User: How can an antibody grip a site on the head-to-tail stopper that mixes exposed aromatic and aliphatic side chains with both positive and negative charges?

Target sequence: MNSSMKAKIAAITAAAEAKGIVAGGRVRLTGTERTGTVKRVEYNDIRVIWDEGSRQHPSITATWTGLHRLEPVT

Starting antibody Fv: VH: EVQLVESGAEVKKPGSSVKVSCMASGGSISNYFFSWVRQAPGQGLEWMGGIILSLGITNYAQKFQGRVTITADASTSTVYMELSSLRSEDTAVYYCARGLEIIDGLYYRDNNDVWGQGTTVTVSS VL: QSALTQPASLSGSPGQSITISCSGSSSDDDDRDDVSWYQQHPGKAPKLIIYDVSNRPSGVSDRLSGSKSGTTASLTISGLQAEDEADYYCSSYVYGHILVFGGGTKLTVL

In silico complex, binder last:
């Protein structure tokens, strides 16, 4: 992993932490009732394992999304 | 369904650039992850990068960072890949692929269930 | 070399079962929660046969199944048939990479 990629991962990790979002933490998709658990924070995006799949893809619970779409759940 | 129709074969000289197109016939491109994947003769599949137009996301594999540009045009339902500073080792078949529909900004980097037939790019002097 | 390791070749006889492995390196602490498998016949584009470890797309035979254990994913083909002779690729997220394909496995049916 080169230094540019390391810097990007560090930046998104710090931004997520400032928002209370860390690996293993609980999150909600902003503006919805949909909740999940953060799997990892990496490369400008957040991997989340959702409690349930979507209506369109009910068998798929893992997705990537931008940090701005997530909020912590206490 | 949707079919991905790629542009025709290209023969290029070292140091030039190539731009391959991928038109989604029978579907839109905005809310899908589109990938470019290449395969050199006798070699395996190599992910180059991908785009999600509706989210403004473009991702490139580290190996191609600085040489590859992926763009999209929603009005023509077409995704493009441009590779610059071509070398002989860039001789390959270049595939576009489409993943699952993106809902609520939640996307998949994989799950490519629709593929183009590939575009052969030959780089020789 | 790919960050995902597959055996370069495997063979089996009609009616047998075979299993193709897909492993990250020991320095890669990923648990393969997003593995896809692709089948590619000569001269053809790849075809998605397994996604999200174990899900089959519509139209894919139930003779094909996927699983994982730790950082290793597996594709199993039961009741091996001549049409299964192809190249097989896994793909997954690998830490420090956005998406990686395995090196591929050439399956021969004898």
């Amino acid at each position: 992993m080169n230094s540019s990629m390391k810097a990007k991962i560090a930046a998104i990790t710090a931004a997520a932490e400032a928002k209370g979002i860390v690996a293993g933490g609980r999150v909600r998709l902003t503006g919805t009732e949909r909740t999940g658990t953060v799997k990892r924070v990496e490369y400008n995006d957040i991997r989340v394992i959702w409690d349930e799949g979507s209506r369109q893809h009910p068998s798929i619970t893992a997705t990537w999304t931008g940090l701005h779409r997530l909020e912590p759940v206490t | 369904e949707v079919q991905l129709v790629e542009s025709g074969a290209e023969v290029k000289k070292p140091g030039s650039s190539v731009k391959v197109s991928c038109m989604a016939s029978g579907g839109s491109i905005s809310n899908y992850f589109f990938s470019w994947v290449r395969q050199a003769p006798g070699q395996g599949l190599e992910w180059m990068g991908g785009i999600i137009l509706s989210l403004g996301i473009t991702n490139y594999a580290q190996k191609f960072q600085g040489r590859v540009t992926i763009t999209a045009d929603a009005s023509t339902s077409t995704v493009y890949m441009e590779l610059s500073s071509l070398r002989s080792e860039d001789t390959a078949v270049y595939y576009c692929a489409r993943g699952l529909e993106i809902i609520d900004g939640l996307y998949y980097r994989d799950n490519n269930d629709v593929w183009g037939q590939g575009t052969t790019v030959t780089v020789s002097s | 070399q790919s960050a995902l390791t597959q055996p370069a070749s495997l063979s089996g006889s009609p009616g047998q079962s075979i299993t193709i492995s897909c492993s990250g390196s020991s320095s890669d602490d990923d648990d393969r929660d997003d593995v896809s498998w692709y089948q590619q016949h000569p001269g053809k584009a790849p075809k998605l046969i397994i996604y999200d470890v174990s899900n089959r797309p519509s139209g894919v035979s139930d003779r094909l199944s996927g699983s994982k254990s730790g950082t290793t994913a597996s594709l199993t083909i039961s009741g091996l048939q001549a049409e299964d002779e192809a190249d097989y690729y896994c793909s997954s997220y690998v830490y420090g990479h956005i998406l990686v394909f395995g090196g591929g496995t050439k399956l021969t049916v004898l």

Reply: It has to cover greasy surface while giving buried polar groups partners to replace water. The structures and outcomes here are computed rather than measured, and may be mistaken. Numbering is sequential along each chain. Antibody residues carry VH or VL; all others belong to the target.

User: In CDR-H3, the backbone of VH Gly105 hydrogen-bonds to Thr65. What does VH Gly105Pro do?

Reply: It ranks worse. The antibody sits differently, and proline only grazes Arg69. Its ring restricts the backbone and removes the amide hydrogen, either of which could cost the bond.

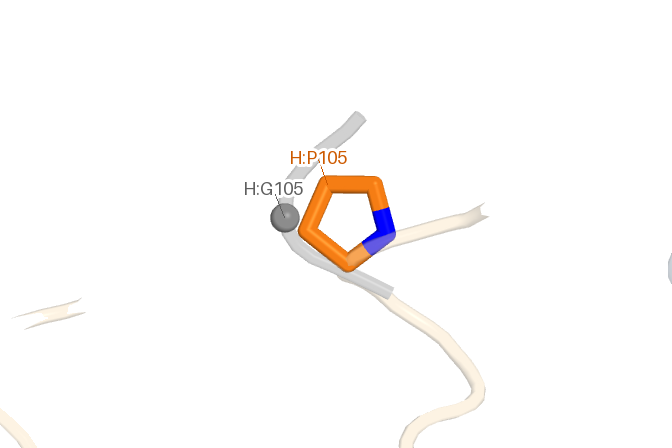
VH Gly105Pro with the old binder overlaid on the new pose, old side chain gray and new orange; target residues, blue in close-ups, are too distant to appear. Throughout, dashed lines are the polar contacts of just the one model drawn; some don't hold up in repeat predictions, and the text doesn't count them.

User: VH Leu106 packs against Leu29, Trp50, Thr63 and Thr65, and VL Tyr95, in CDR-L3, against Met1 and Glu42. What about VH Leu106Ser with VL Tyr95Leu?

Reply: Predicted binding is weaker. Serine keeps Thr63 and hydrogen-bonds to Thr65 but leaves Leu29 and Trp50, while its neighbors lose Thr65. The new leucine hardly reaches the tyrosine's partners. Both replacements give up packing, so either could be responsible.

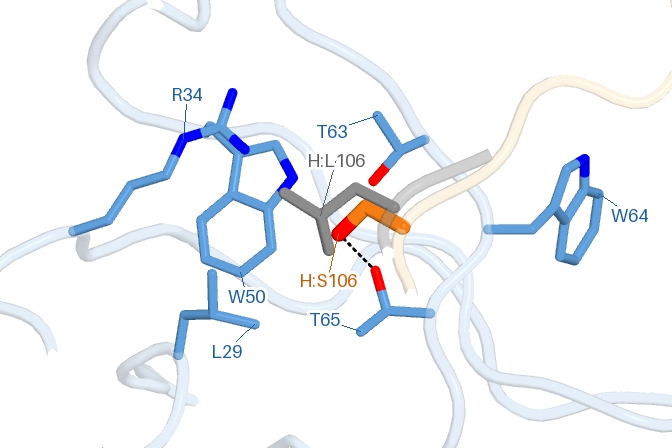
VH Leu106Ser beside Leu29, Trp50, Thr63 and Thr65.

User: VH Asn111 brushes Ile60, and VL Asp31, in CDR-L1, forms a salt bridge with Lys39. How do VH Asn111Arg and VL Asp31Leu fare?

Reply: The variant ranks worse. Arginine still only brushes Ile60, and leucine finds no partner. The pose shifts, creating salt bridges elsewhere but loosening aromatic packing on Asp45, Glu42 and Trp64, which may be the greater cost.

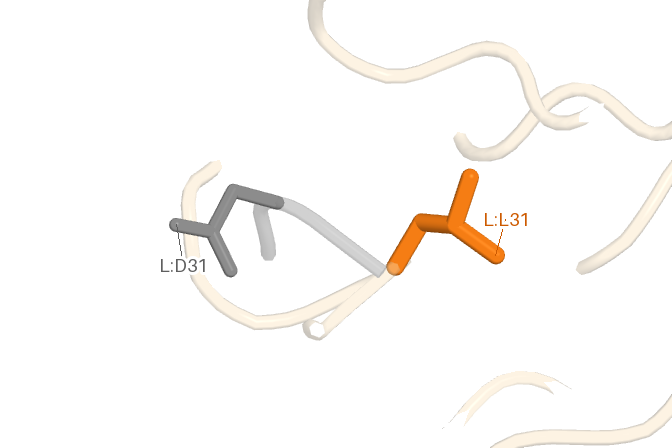
VL Asp31Leu, with the old binder overlaid on the new pose.

User: VH Leu100 rests on His57, and the backbone of VL Gly96 hydrogen-bonds to Glu42. What follows from VH Leu100Trp and VL Gly96Arg?

Reply: The modelled interaction gets much weaker, and no reliable pose emerges. Both add bulk, so crowding is plausible, but there are no contacts to confirm it.

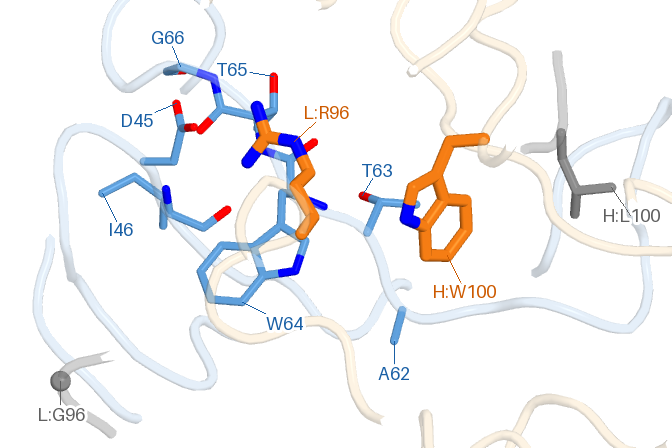
VL Gly96Arg and VH Leu100Trp overlaid on the earlier pose, with Asp45, Trp64 and Thr65.

User: Suppose VH Leu106Tyr changes the residue on the Leu29 and Trp50 patch, while VL Tyr51Arg changes a framework contact with Ile60?

Reply: That ranks far worse, with no dependable placement. Tyrosine may be too large for the patch, or arginine may suit Ile60 poorly.

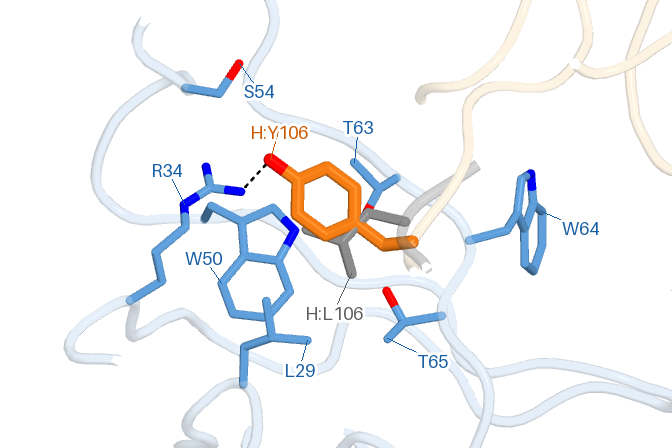
VH Leu106Tyr near Leu29, Trp50 and Thr63.

User: And VH Leu106Tyr paired with VH Leu100Ile, at the His57 contact?

Reply: Predicted binding is again much weaker and the pose uncertain. The shared tyrosine is the natural suspect, though it is never tested alone.

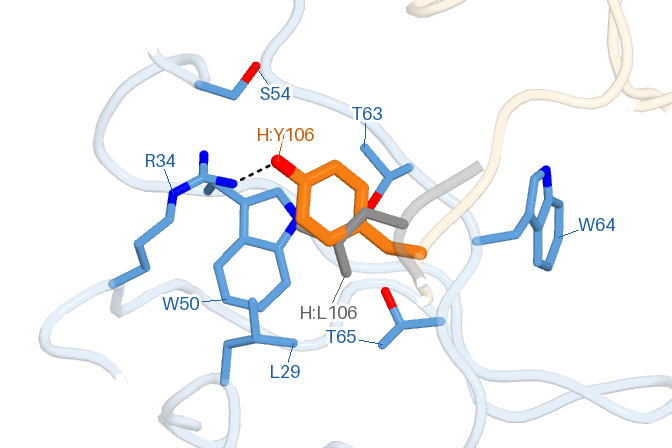
VH Leu106Tyr amid Leu29, Trp50 and Thr65.

User: VL Tyr93 lies against Arg40, Glu42 and Trp64, hydrogen-bonding to Glu42. What if VL Tyr93Asp comes with VL Tyr95Arg, at the Met1 and Glu42 contact?

Reply: This ranks better and becomes the current lead. Aspartate packs against Trp64 and hydrogen-bonds to it, while arginine lies along Glu42, despite the like charge of nearby Arg40. The pair may suit this charged surface better than the tyrosines did.

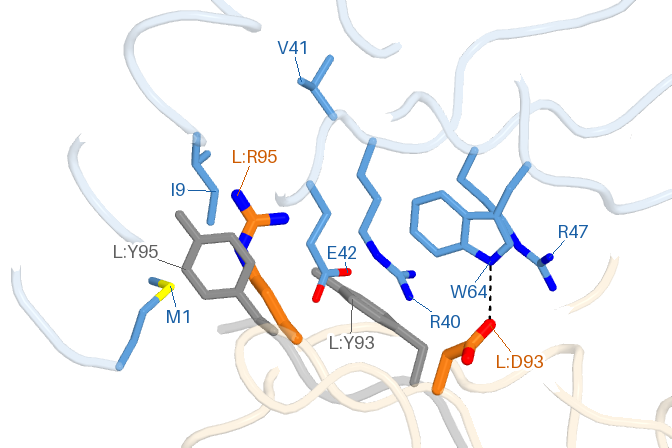
VL Tyr93Asp and VL Tyr95Arg with Met1, Arg40, Glu42 and Trp64.

User: What happens when VL Arg95Gly removes that side chain from Glu42?

Reply: The modelled interaction gets far weaker. Glycine scarcely meets Glu42, and VL Asp93, VL Gly96 and VL Ile98 lose contacts too. The arginine probably steadies the whole loop against the target.

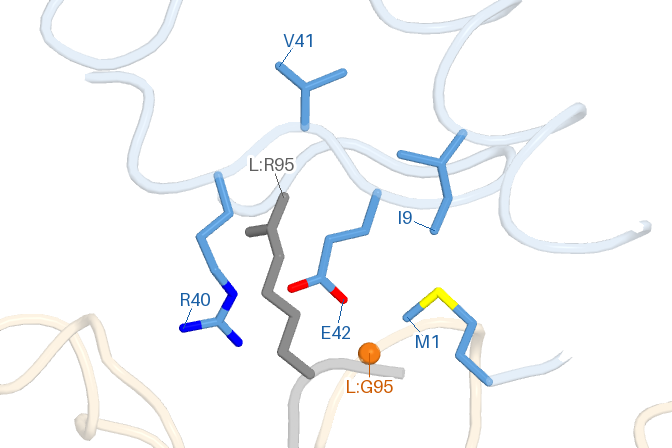
VL Arg95Gly near Arg40 and Glu42.

User: VH Tyr107 hydrogen-bonds to Asp45, packs on Asp45, Trp64 and Thr65, and pairs backbones with Trp64. What about VH Tyr107Val?

Reply: It ranks far worse. Only the backbone pairing survives, and VH Gly105 loses its bond to Thr65. Valine seems too short to stand in for the ring and its hydroxyl.

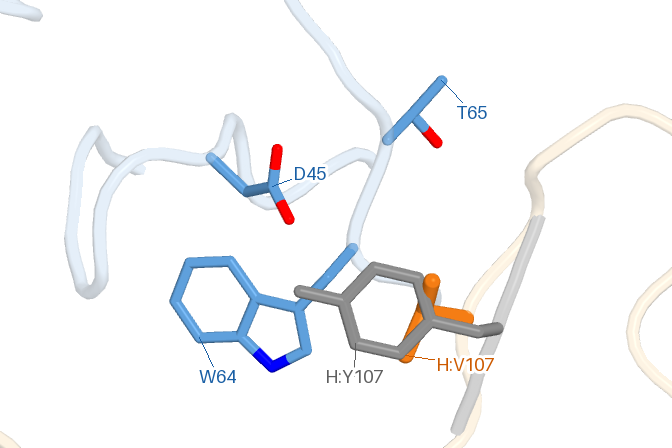
VH Tyr107Val with Asp45, Trp64 and Thr65.

User: VL Ile98 leans on Tyr43. How does VL Ile98Val compare?

Reply: Predicted binding is about the same, so the current lead stays. Valine lets go of Tyr43, while VL Asp93 gains a salt bridge with Arg40. The lost contact may be minor, or offset by the new one.

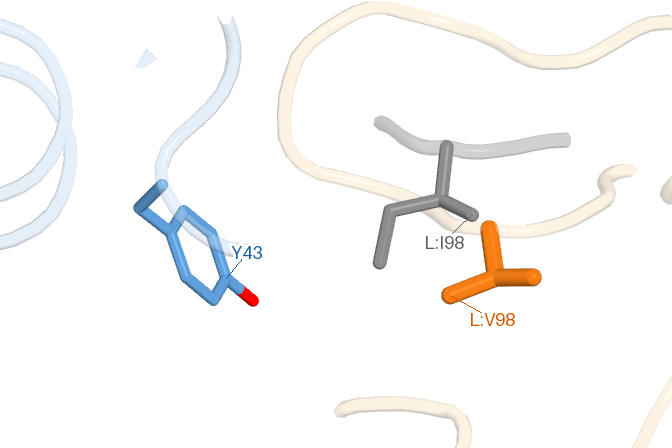
VL Ile98Val beside Tyr43.

User: VH Gly105 bonds to Thr65, while VH Arg109 and VL Asp93 both touch Trp64. What do VH Gly105Arg, VH Arg109Glu and VL Asp93Gln do together?

Reply: They rank far worse, leaving no trustworthy pose. Disturbing several contacts around Trp64 and Thr65 may be too much, but the effects cannot be separated.

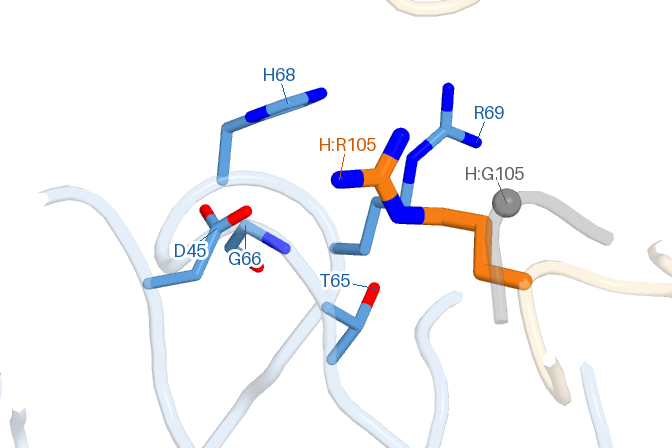
VH Gly105Arg overlaid on the earlier pose, near Thr65, His68 and Arg69.

User: VH Ile103 touches Gln56, VH Leu106 covers Leu29 and Trp50, and VH Tyr107 bonds to Asp45. What of VH Ile103Phe, VH Leu106Gly and VH Tyr107Phe?

Reply: Predicted binding is much weaker. VH Phe103 reaches Ser54, His57, Ile60 and Thr63, but glycine vacates the hydrophobic patch. VH Phe107 keeps its packing on Asp45 and Trp64 without the hydroxyl's bond. These losses likely outweigh the added packing.

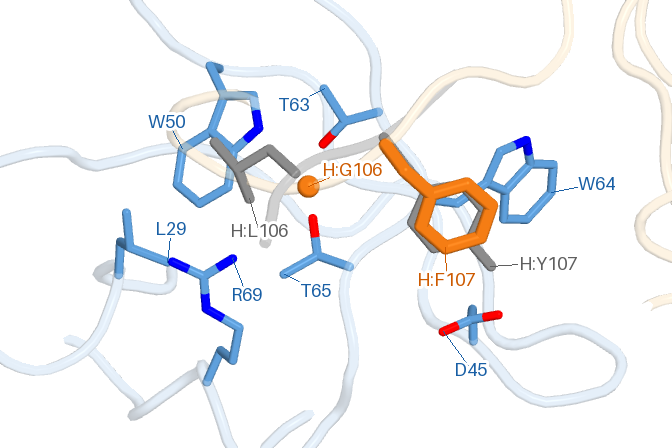
VH Tyr107Phe and VH Leu106Gly with Leu29, Asp45, Trp50 and Trp64.

User: VH Tyr108 packs on His57, Ile60 and Thr63. VL Asp31 now barely reaches Lys39, and VL Asp33 forms salt bridges with Lys39 and Arg47. What about VH Tyr108Arg, VL Asp31Phe and VL Asp33Glu?

Reply: The modelled interaction gets stronger, and all three enter the current lead. Arginine keeps Ile60 and Thr63 and hydrogen-bonds to the Ala62 backbone. Glutamate keeps the Lys39 bridge and packs on Ile49 and Ala62, while phenylalanine makes no lasting contact. Long side chains with polar tips may help by packing and bonding at once, though none is tested separately.

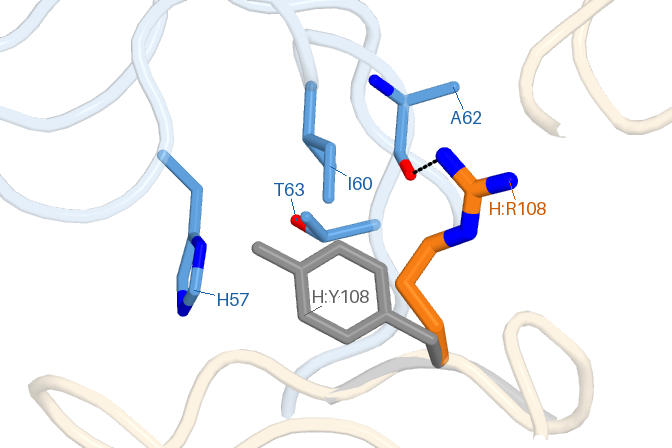
VH Tyr108Arg with His57, Ile60, Ala62 and Thr63.

User: VH Asp113 has no steady partner on the target. Does VH Asp113Asn matter?

Reply: The ranking is essentially unchanged, and the replacement is not kept. Asparagine also stays clear of the target, although VL Asp30 picks up a salt bridge with Lys39.

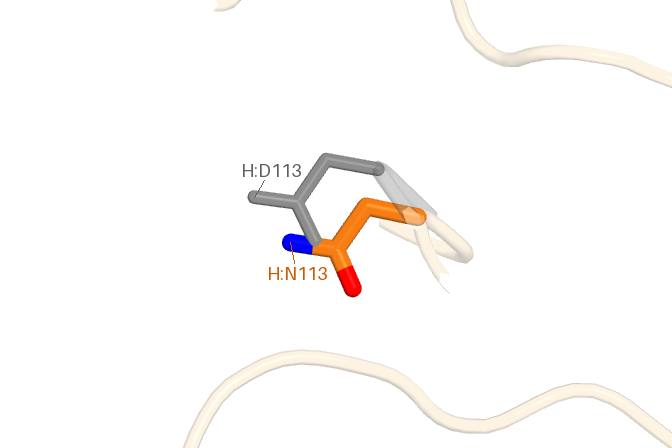
VH Asp113Asn, with no target residue nearby.

User: VH Arg109 packs on Trp64, and VL His97 skims Glu42. What comes of VH Arg109Asp with VL His97Ser?

Reply: Predicted binding is weaker. Aspartate leaves Trp64, serine merely grazes it, and VL Asp30 loses its bridge to Arg40. Losing arginine's long side chain against the indole is a plausible cause, though serine may contribute.

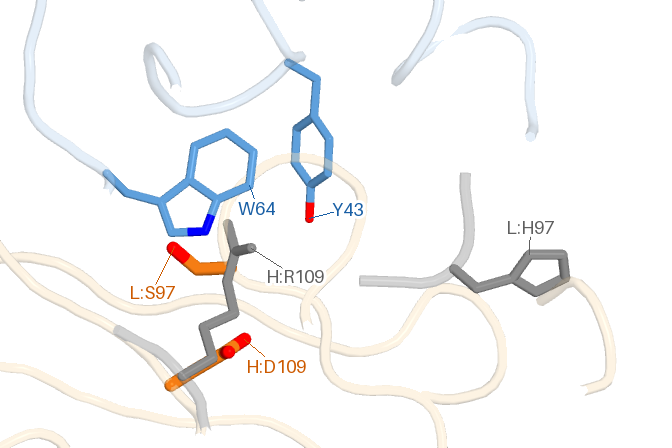
VH Arg109Asp and VL His97Ser with Tyr43 and Trp64.

User: VH Gly105 bonds to Thr65, VL Asp30 pairs with Arg40 and Arg47, and VL Tyr51 now just brushes Ser59. How about VH Gly105Trp, VL Asp30Tyr and VL Tyr51Thr?

Reply: The variant ranks worse. Tryptophan packs on Gly66, His68 and Arg69; tyrosine packs on Arg40, Arg47 and Trp64 and hydrogen-bonds to Glu42; threonine loses touch. The added surface apparently cannot repay the lost salt bridges and the bonds from VH Gly105 to Thr65 and VL Asn55 to Ser59.

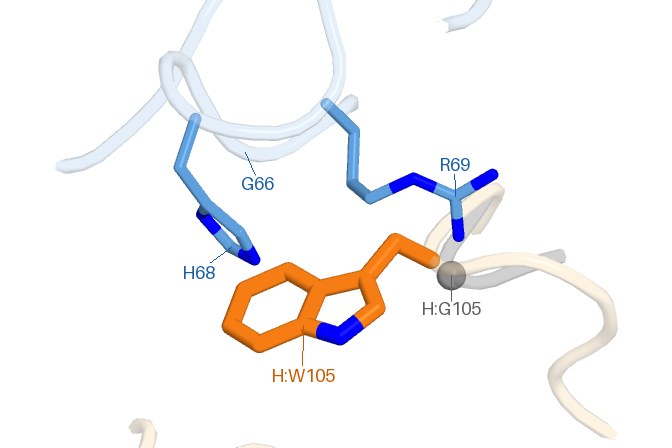
VH Gly105Trp with Gly66, His68 and Arg69.

User: VL Arg32, in CDR-L1, makes no stable target contact. What does VL Arg32Val do?

Reply: It ranks better and gives the new current lead. Valine makes no steady contact either, but VL Glu33 now forms salt bridges with Arg40 and Arg47 as well as Lys39, and VH Gln62 meets Asn2. Removing a positive charge may free this acidic loop to engage the basic patch.

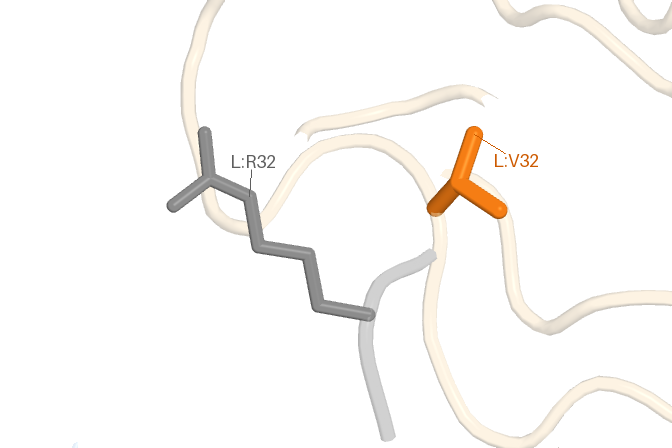
VL Arg32Val, with the old binder overlaid on the new pose.

User: VL Glu33 holds those bridges, while VL Val94 and VL His97 lack steady partners. What about VL Glu33Asn, VL Val94Ile and VL His97Asp?

Reply: The modelled interaction gets weaker. Asparagine and isoleucine make no steady contact, and aspartate touches Tyr43 as VL Ile98 leaves it. VL Asp29 and VL Asp30 take over bridges to Lys39 and Arg47, but probably do not make up for the glutamate.

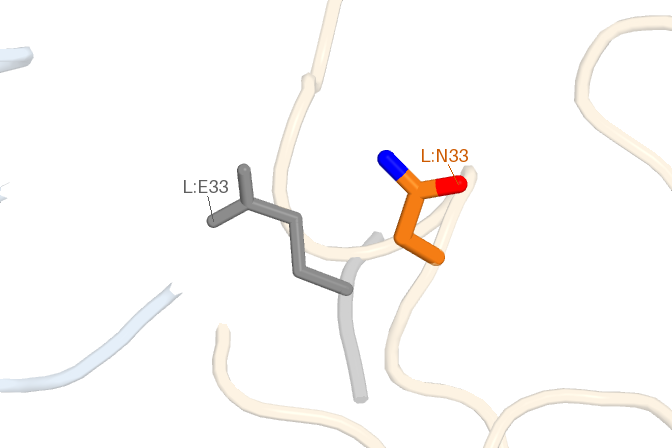
VL Glu33Asn, with the old binder overlaid on the new pose.

User: Which design comes out best overall?

Reply: The one carrying VH Tyr108Arg, VL Asp31Phe, VL Arg32Val, VL Asp33Glu, VL Tyr93Asp and VL Tyr95Arg. It ranks far better than the start, with a confidently predicted interface.

Final sequences: VH: EVQLVESGAEVKKPGSSVKVSCMASGGSISNYFFSWVRQAPGQGLEWMGGIILSLGITNYAQKFQGRVTITADASTSTVYMELSSLRSEDTAVYYCARGLEIIDGLYRRDNNDVWGQGTTVTVSS VL: QSALTQPASLSGSPGQSITISCSGSSSDDDFVEDVSWYQQHPGKAPKLIIYDVSNRPSGVSDRLSGSKSGTTASLTISGLQAEDEADYYCSSDVRGHILVFGGGTKLTVL

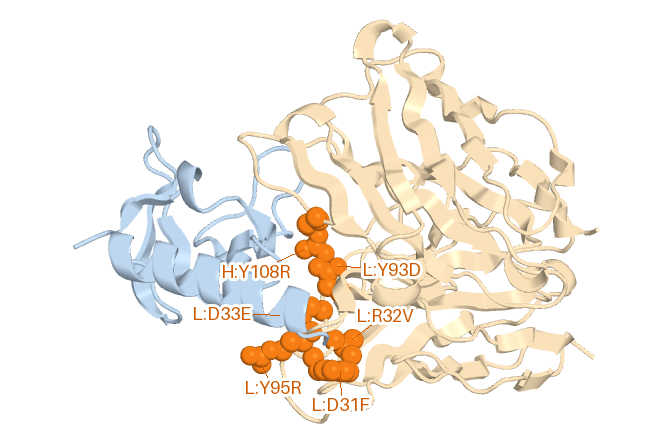
The final complex, target pale blue and binder pale orange, with changed side chains as orange spheres.

User: So what does this target want from a binder?

Reply: The predictions favor a CDR-H3 fitted along Ala62 to Thr65: VH Gly105 for the backbone bond, a medium hydrophobic side chain like VH Leu106 on Leu29 and Trp50, VH Tyr107 on Asp45 and Trp64, and arginines at VH 108 and VH 109 for the Ala62 backbone and the Trp64 ring.

They also favor an acidic CDR-L1 facing Lys39, Arg40 and Arg47, with glutamate at VL 33 and valine over arginine at VL 32. In CDR-L3, they favor VL Asp93 bonding to Trp64, with VL Arg95 and VL Gly96 against Glu42.

They argue against proline at VH 105 and against shrinking VH Tyr107 or VL Arg95. More tentatively, since those replacements come in groups, they disfavor resizing VH Leu106, adding bulk at VH 100, VH 105 or VL 96, and removing the charge at VL 30 or VL 33.